Researcher: The target is an acylphosphatase from Microbacteriaceae, possibly one domain of the protein, and the binder is a nanobody.

Target sequence: MKRVHIIVTGTVQGVGFRYATKAEAERLGVTGWVRNVGSDRVEAEVQGDDDRVDEMQRWLQHGPPYAAVERINVGDAAIVDGEERFRILRTE

Starting nanobody: QVQLVESGGGLVQPGGSLRLSCAASGFTFSKYNMAWFRQAPGKEREGVSWLSAKNGIETYVDSVKDRFTISRHNANNTVYLQMNMLKPEDTAIYYCAATNPKRWFGKASEFQYWGQGTQVTVSS

Predicted structure:
Amino acid sequence: MKRVHIIVTGTVQGVGFRYATKAEAERLGVTGWVRNVGSDRVEAEVQGDDDRVDEMQRWLQHGPPYAAVERINVGDAAIVDGEERFRILRTE
Amino acid sequence: QVQLVESGGGLVQPGGSLRLSCAASGFTFSKYNMAWFRQAPGKEREGVSWLSAKNGIETYVDSVKDRFTISRHNANNTVYLQMNMLKPEDTAIYYCAATNPKRWFGKASEFQYWGQGTQVTVSS
Repeated sequence: MKRVHIIVTGTVQGVGFRYATKAEAERLGVTGWVRNVGSDRVEAEVQGDDDRVDEMQRWLQHGPPYAAVERINVGDAAIVDGEERFRILRTE
Repeated sequence: QVQLVESGGGLVQPGGSLRLSCAASGFTFSKYNMAWFRQAPGKEREGVSWLSAKNGIETYVDSVKDRFTISRHNANNTVYLQMNMLKPEDTAIYYCAATNPKRWFGKASEFQYWGQGTQVTVSS
């Protein structure tokens, strides 16, 4: 089990990115959250089995069909005990 | 025959800058994902930055965010890593790596070709 922090920069807002991220996270059985940041970023934390988190990271490099990802930042994050869902958070 | 040859390493003071180069030959450079990995003494080799061949997406680990920039110059078959605001924690052997686009992600096991490495030492 691991948790990662990801920032995706590009044409990633207004293209259904957050909704698609939640749908993919639920399909993979990972928990965490996603939110918009500023005008050009999507920020997420993703937690679950190592292989599932890796698969989620691969998906986030492309996002939904109309997204245009330009840059990604990734890092480790501390495990959140008892996290049971993937949520969309308020824009920051 | 595929070759990756790194250069540009050296000794630098904290806060300093270095630019690493990786000259590539023996494959269609523009079609391969390129990456920089590093390995500090006693530690596992870790990814630093990746550059997607297909769409130019740049990926960075958080520890180098806003300090390192990956780029490629297709005319010279060269990938670069510009390293600014260097810290003692950046001391490592830096490796250039290449892989087929279908194998791309940040794990060392996904990379087919490796350079010999270049030492970067950040010390006062």

Where is the site?

Modeller: It covers a target helix, around Asp54 to His62, and the neighbouring strand, Val69 to Gly75. The nanobody's CDR2 and adjoining framework lie along the strand, while CDR3 faces the helix. Numbering is sequential along each chain, not by an antibody scheme. Every structure and binding effect we discuss is computed rather than measured.

Researcher: What does Lys102Glu+Lys107Arg do in the nanobody's CDR3?

Modeller: This mutant is a better predicted binder and becomes the parent sequence. Position 102 has no steady target contact before or after. Lys107 forms a salt bridge with target Asp54, whereas Arg107 reaches both Asp51 and Asp54. Arginine's broad charged group may suit this acidic patch, but the replacements come together, so neither earns the credit alone.

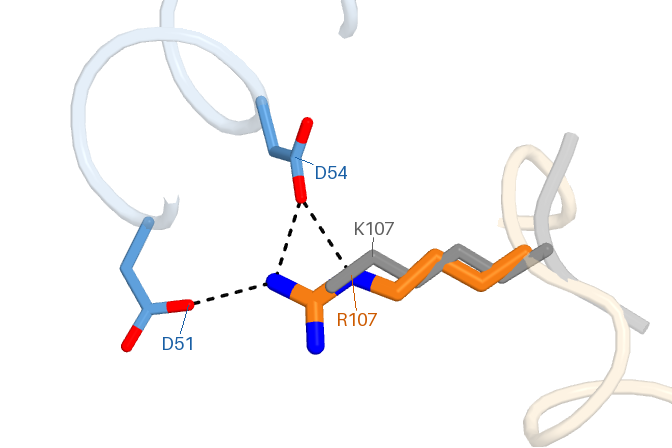
Lys107Arg beside target Asp51 and Asp54, with the old side chain gray, the new one orange and target residues blue. Only one of the repeated predictions is pictured each time, with dashes for its possible hydrogen bonds; the text follows the consensus of the predictions, so the two can differ.

Researcher: And Glu58Tyr, in CDR2?

Modeller: Predicted binding is far weaker. The binder's Glu58 makes backbone hydrogen bonds with target Glu70 and Ile72, and with tyrosine the model cannot place the nanobody reliably. Tyrosine has the same backbone groups, so those bonds alone don't explain the loss.

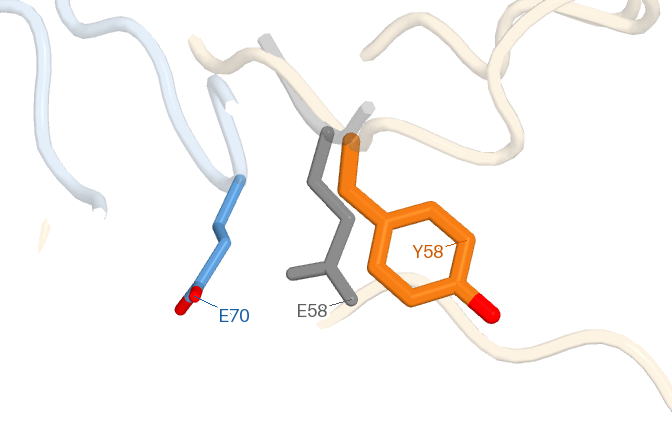
Glu58Tyr near target Glu70, with the mutant laid onto the parent's pose.

Researcher: What about Pro101Lys, in CDR3?

Modeller: It ranks about the same, and the parent sequence stays. Neither side chain holds a steady target contact, but the loop's other contacts shift. Binder Arg103 gains a salt bridge with target Glu55 while approaching the like-charged Arg58. Binder Phe105 picks up target Asp54, and Trp104 loses target Arg58. These changes may roughly cancel.

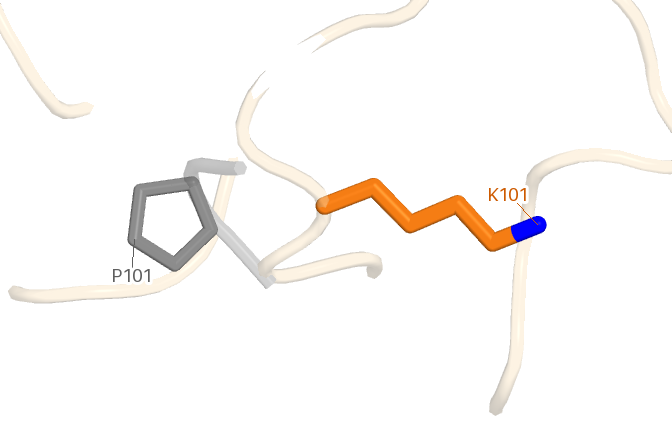
Pro101Lys, with the old binder laid onto the new pose and no target residue close enough to draw.

Researcher: How does Asn55Asp+Trp104Phe fare?

Modeller: Computed binding goes down sharply. In the parent, CDR2's Asn55 only grazes target Gln61, while CDR3's Trp104 rests against Gln57, Arg58 and Gln61 on the helix. The mutant has no dependable pose, so the added charge and the smaller ring can't be judged separately.

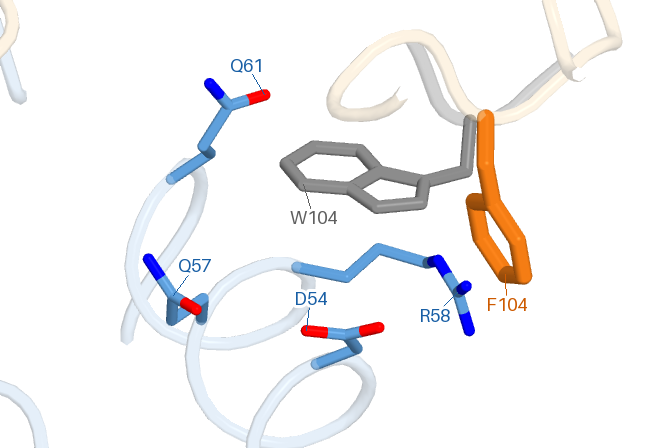
Trp104Phe laid onto the parent's pose, beside target Asp54, Gln57, Arg58 and Gln61.

Researcher: And Asn55Phe+Glu58Met?

Modeller: That is a much poorer predicted binder. Hydrophobic side chains replace polar ones, both near target Gln61 and where the binder's backbone pairs with Glu70 and Ile72. No clear binding arrangement emerges, and either replacement could be responsible.

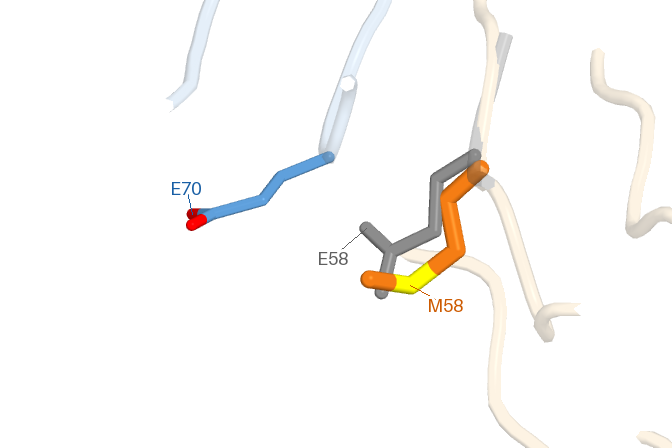
Glu58Met near target Glu70, overlaid on the parent's pose.

Researcher: What happens with Glu58Pro+Thr59Gln?

Modeller: It ranks far worse, with an uncertain pose. Proline lacks the backbone NH that a residue donates in strand pairing, which could disrupt the bonding to target Glu70 and Ile72. Glutamine also replaces the compact CDR2 threonine that sits against target Ile72 and Val74.

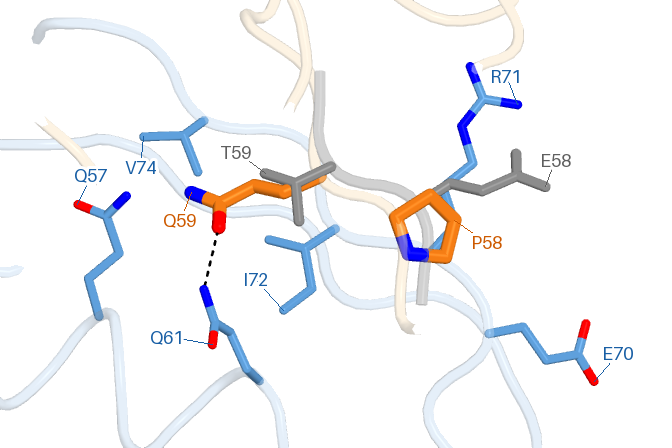
Glu58Pro+Thr59Gln with target Gln57, Gln61, Glu70, Arg71, Ile72 and Val74.

Researcher: And aromatic rings at both positions, Glu58Tyr+Thr59Tyr?

Modeller: By the model, this mutant is far less likely to bind. The parent's contacts with target Glu70, Ile72 and Val74 give way to an unresolved pose. Glu58Tyr does that by itself, so we learn little about tyrosine at 59.

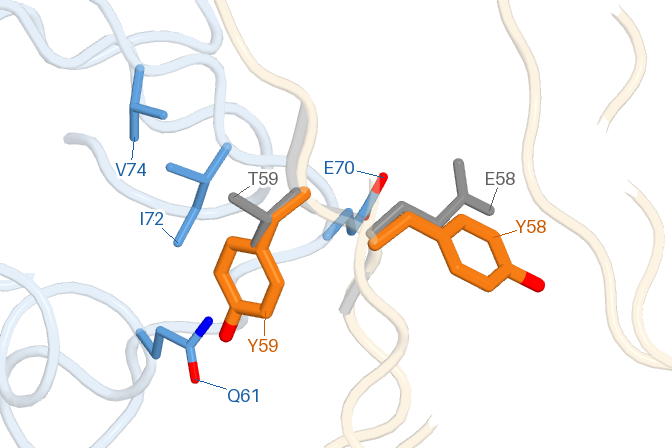
Glu58Tyr+Thr59Tyr laid onto the parent's pose, near target Gln61, Glu70, Ile72 and Val74.

Researcher: What about small polar residues, Glu58Asn+Thr59Ser?

Modeller: Predicted binding is much weaker, and the placement is unreliable. Asparagine removes the charge at 58, and serine removes a methyl group from the residue lying on target Ile72 and Val74. Since both are smaller, excess bulk seems an incomplete explanation for this stretch's sensitivity.

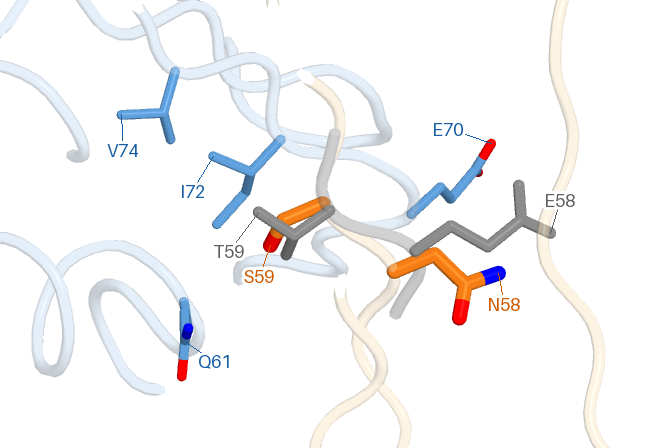
Glu58Asn+Thr59Ser with target Gln61, Glu70, Ile72 and Val74.

Researcher: How about Glu58Tyr+Trp104Phe?

Modeller: It ranks far worse. This alters both the residue paired with the target strand and the ring against the target helix, and the model settles on no pose. Glu58Tyr suffices for such a drop, so the effect of Phe104 remains open.

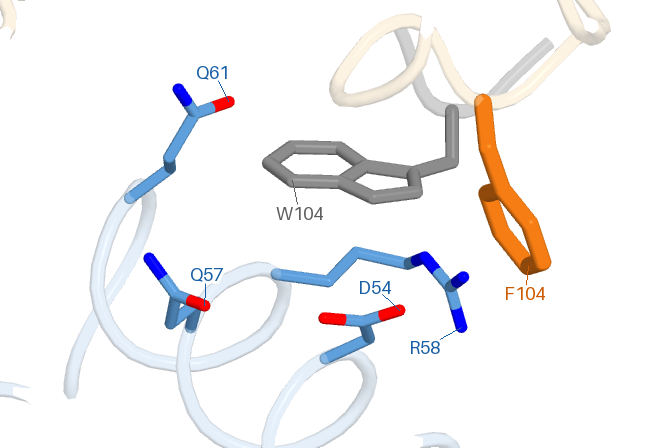
Trp104Phe overlaid on the parent's pose, with target Asp54, Gln57, Arg58 and Gln61.

Researcher: What does Ile57Ser+Trp104Glu give?

Modeller: A much poorer predicted binder, with no trustworthy pose. In the parent, CDR2's Ile57 nestles against target Gln61, Val69 and Ile72, and Trp104 covers part of the helix. Serine and glutamate both give up nonpolar surface, a plausible cause, though their shares are unknown.

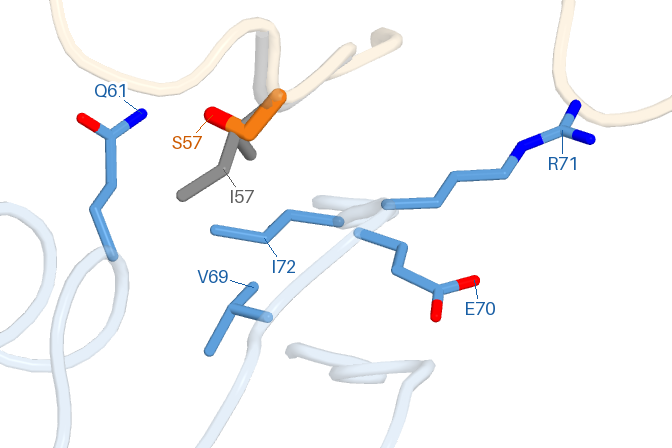
Ile57Ser laid onto the parent's pose, among target Gln61, Val69, Glu70, Arg71 and Ile72.

Researcher: And Thr59Leu+Trp104Gln?

Modeller: Computed binding goes down steeply. Leucine changes the shape presented to target Ile72 and Val74, and glutamine removes the ring lying on Gln57, Arg58 and Gln61. The pose is too uncertain to show any new contacts.

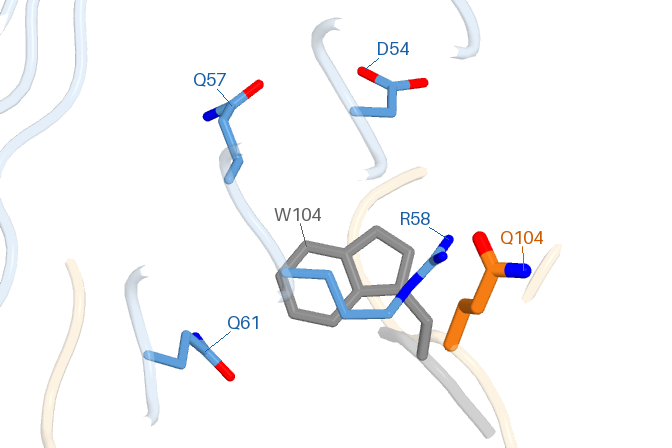
Trp104Gln overlaid on the parent's pose, beside target Asp54, Gln57, Arg58 and Gln61.

Researcher: What does Thr59Leu do alone?

Modeller: It too ranks far worse and lacks a reliable pose, so it could account for the previous result. Although target Ile72 and Val74 are hydrophobic, a greasier partner doesn't help. Threonine is short, branches next to the backbone and favors strands, and I infer that this shape matters here.

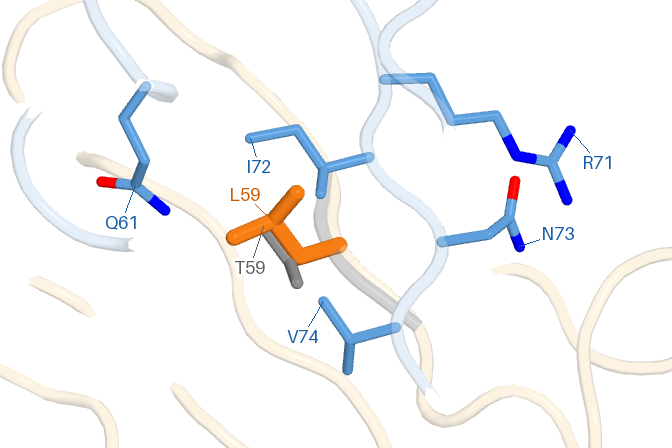
Thr59Leu laid onto the parent's pose, near target Gln61 and Arg71 to Val74.

Researcher: What about Phe105Leu, in CDR3?

Modeller: Predicted binding is stronger, and this becomes the parent sequence. Phe105 only brushes target Gln61, whereas Leu105 settles against Asp54, Gln57 and Arg58. The smaller, more flexible side chain probably fits their carbon-bearing stems better than a flat ring does. The gain comes even though binder Ile57 loses target Gln61 and Trp104 loses target Arg58.

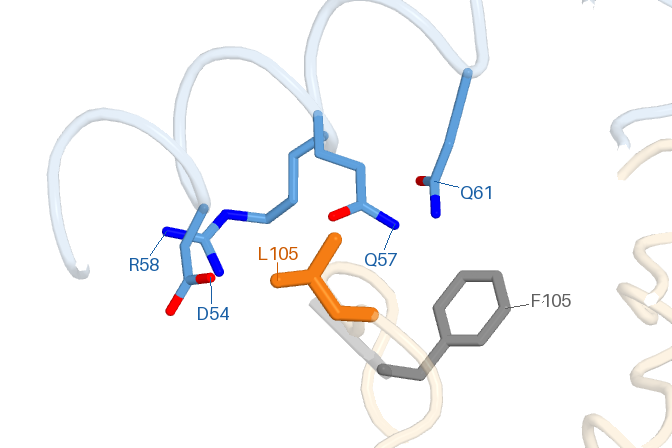
Phe105Leu with target Asp54, Gln57, Arg58 and Gln61.

Researcher: From that parent, how does Ile57Tyr+Arg107Lys do?

Modeller: It is far less likely to bind, by the model, and has no clear pose. The parent's Ile57 lies on target Val69 and Ile72, where tyrosine may be too large. Its Arg107 forms a salt bridge with target Asp54, despite sitting near the positive Lys2 and Arg58. Lysine makes that bridge in the starting design, so I suspect the tyrosine, but it isn't isolated.

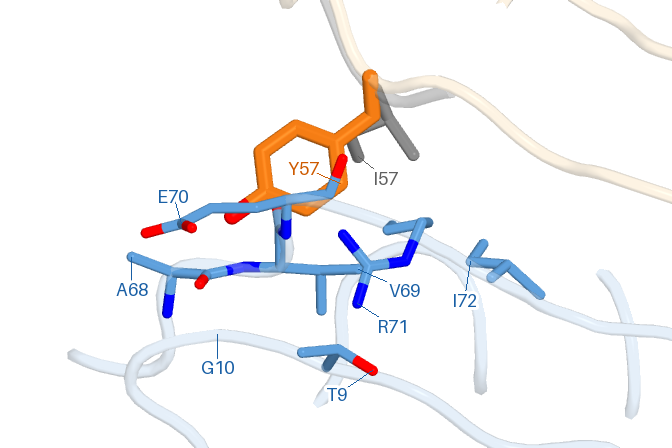
Ile57Tyr overlaid on the parent's pose, near target Thr9, Gly10 and Ala68 to Ile72.

Researcher: And Asn55Gly?

Modeller: That ranks far worse. In this parent, Asn55 makes only a glancing contact with target His62, and glycine has no steady contact. Elsewhere, binder Leu105 loses target Asp54 and Gln57, and binder Asp62 loses its hydrogen bond to target His5. New contacts from Glu102, Trp104 and Arg107, to target Arg58, Gln61 and Asp51 respectively, apparently don't compensate. Asparagine may help hold CDR2 in shape, which would fit the other mutants at 55 too.

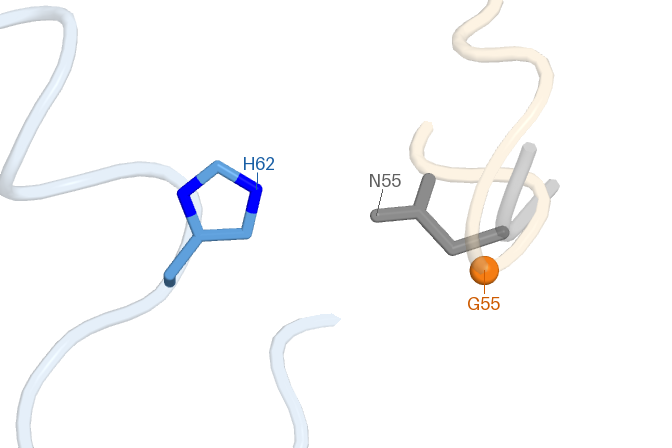
Asn55Gly beside target His62.

Researcher: What comes of Arg103Gln+Trp104Phe?

Modeller: Computed binding goes up, and both replacements enter the parent sequence. Arg103 sits close to target Arg58, positive against positive, whereas neutral Gln103 packs against it. Position 104 keeps its backbone hydrogen bond to target Gln61 with either ring. Relief of repulsion is a reasonable explanation, though untested alone. Phe104 is tolerated here, hinting that its partners caused the earlier drops, although the surrounding loop now differs.

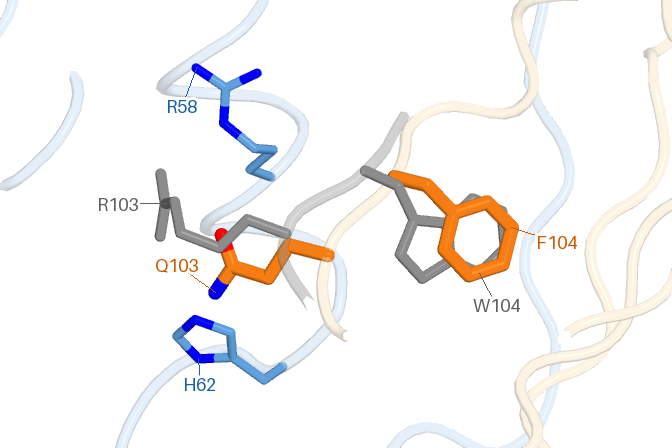
Arg103Gln+Trp104Phe with target Arg58 and His62.

Researcher: And Ile57Val+Glu58Tyr?

Modeller: This mutant is a much poorer predicted binder. Yet Val57 still touches target Val69 and Ile72, and Tyr58 keeps the backbone hydrogen bonds with Glu70 and Ile72. The contacts don't explain the drop, though it matches the other mutants carrying Tyr58.

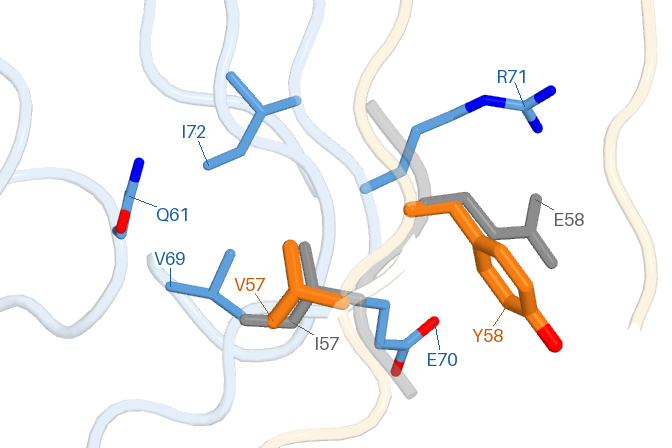
Ile57Val+Glu58Tyr with target Gln61 and Val69 to Ile72.

Researcher: Which design is best overall?

Modeller: The one carrying Lys102Glu+Arg103Gln+Trp104Phe+Phe105Leu+Lys107Arg, all in CDR3. It ranks far better than the start, and its predicted interface is confident.

Final nanobody: QVQLVESGGGLVQPGGSLRLSCAASGFTFSKYNMAWFRQAPGKEREGVSWLSAKNGIETYVDSVKDRFTISRHNANNTVYLQMNMLKPEDTAIYYCAATNPEQFLGRASEFQYWGQGTQVTVSS

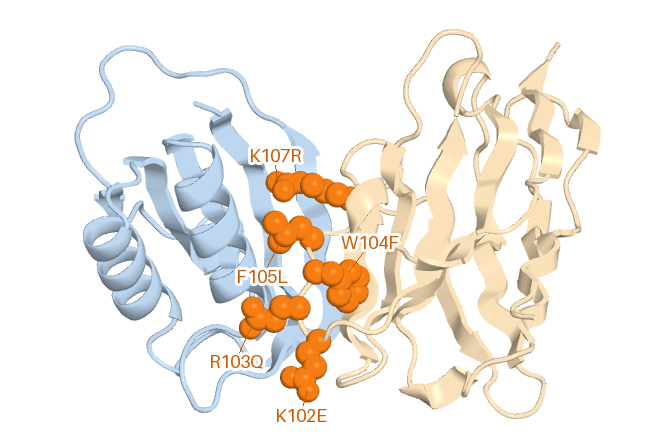
The final complex, with the target pale blue, the binder pale orange and side chains that differ from the start as orange spheres.

Researcher: So what does this target want from a binder?

Modeller: The predictions favor keeping the strand pairing intact. The backbones of binder Glu58, Tyr60 and Asp62 bond to target Glu70, Ile72 and Val74. Hydrophobic Ile57 and compact Thr59 cover target Val69 and Ile72 between them. Binder Trp50 meets target Val74, Tyr60 meets Arg71, Lys65 meets Asn73, and Asp62 hydrogen-bonds to His5, though none of those binder positions is varied here.

Against the helix, the predictions favor leucine at 105, the only improvement traced to a single replacement. Support from paired replacements goes to neutral glutamine at 103 beside target Arg58, phenylalanine at 104, and arginine at 107 facing target Asp54.

They argue against replacing binder Asn55, Ile57, Glu58 or Thr59. Every mutant touching these ranks far worse, with direct evidence against Gly55, Tyr58 and Leu59. Positive charge beside target Arg58 also looks worth limiting. A residue that makes only light or backbone contact may still need its particular side chain.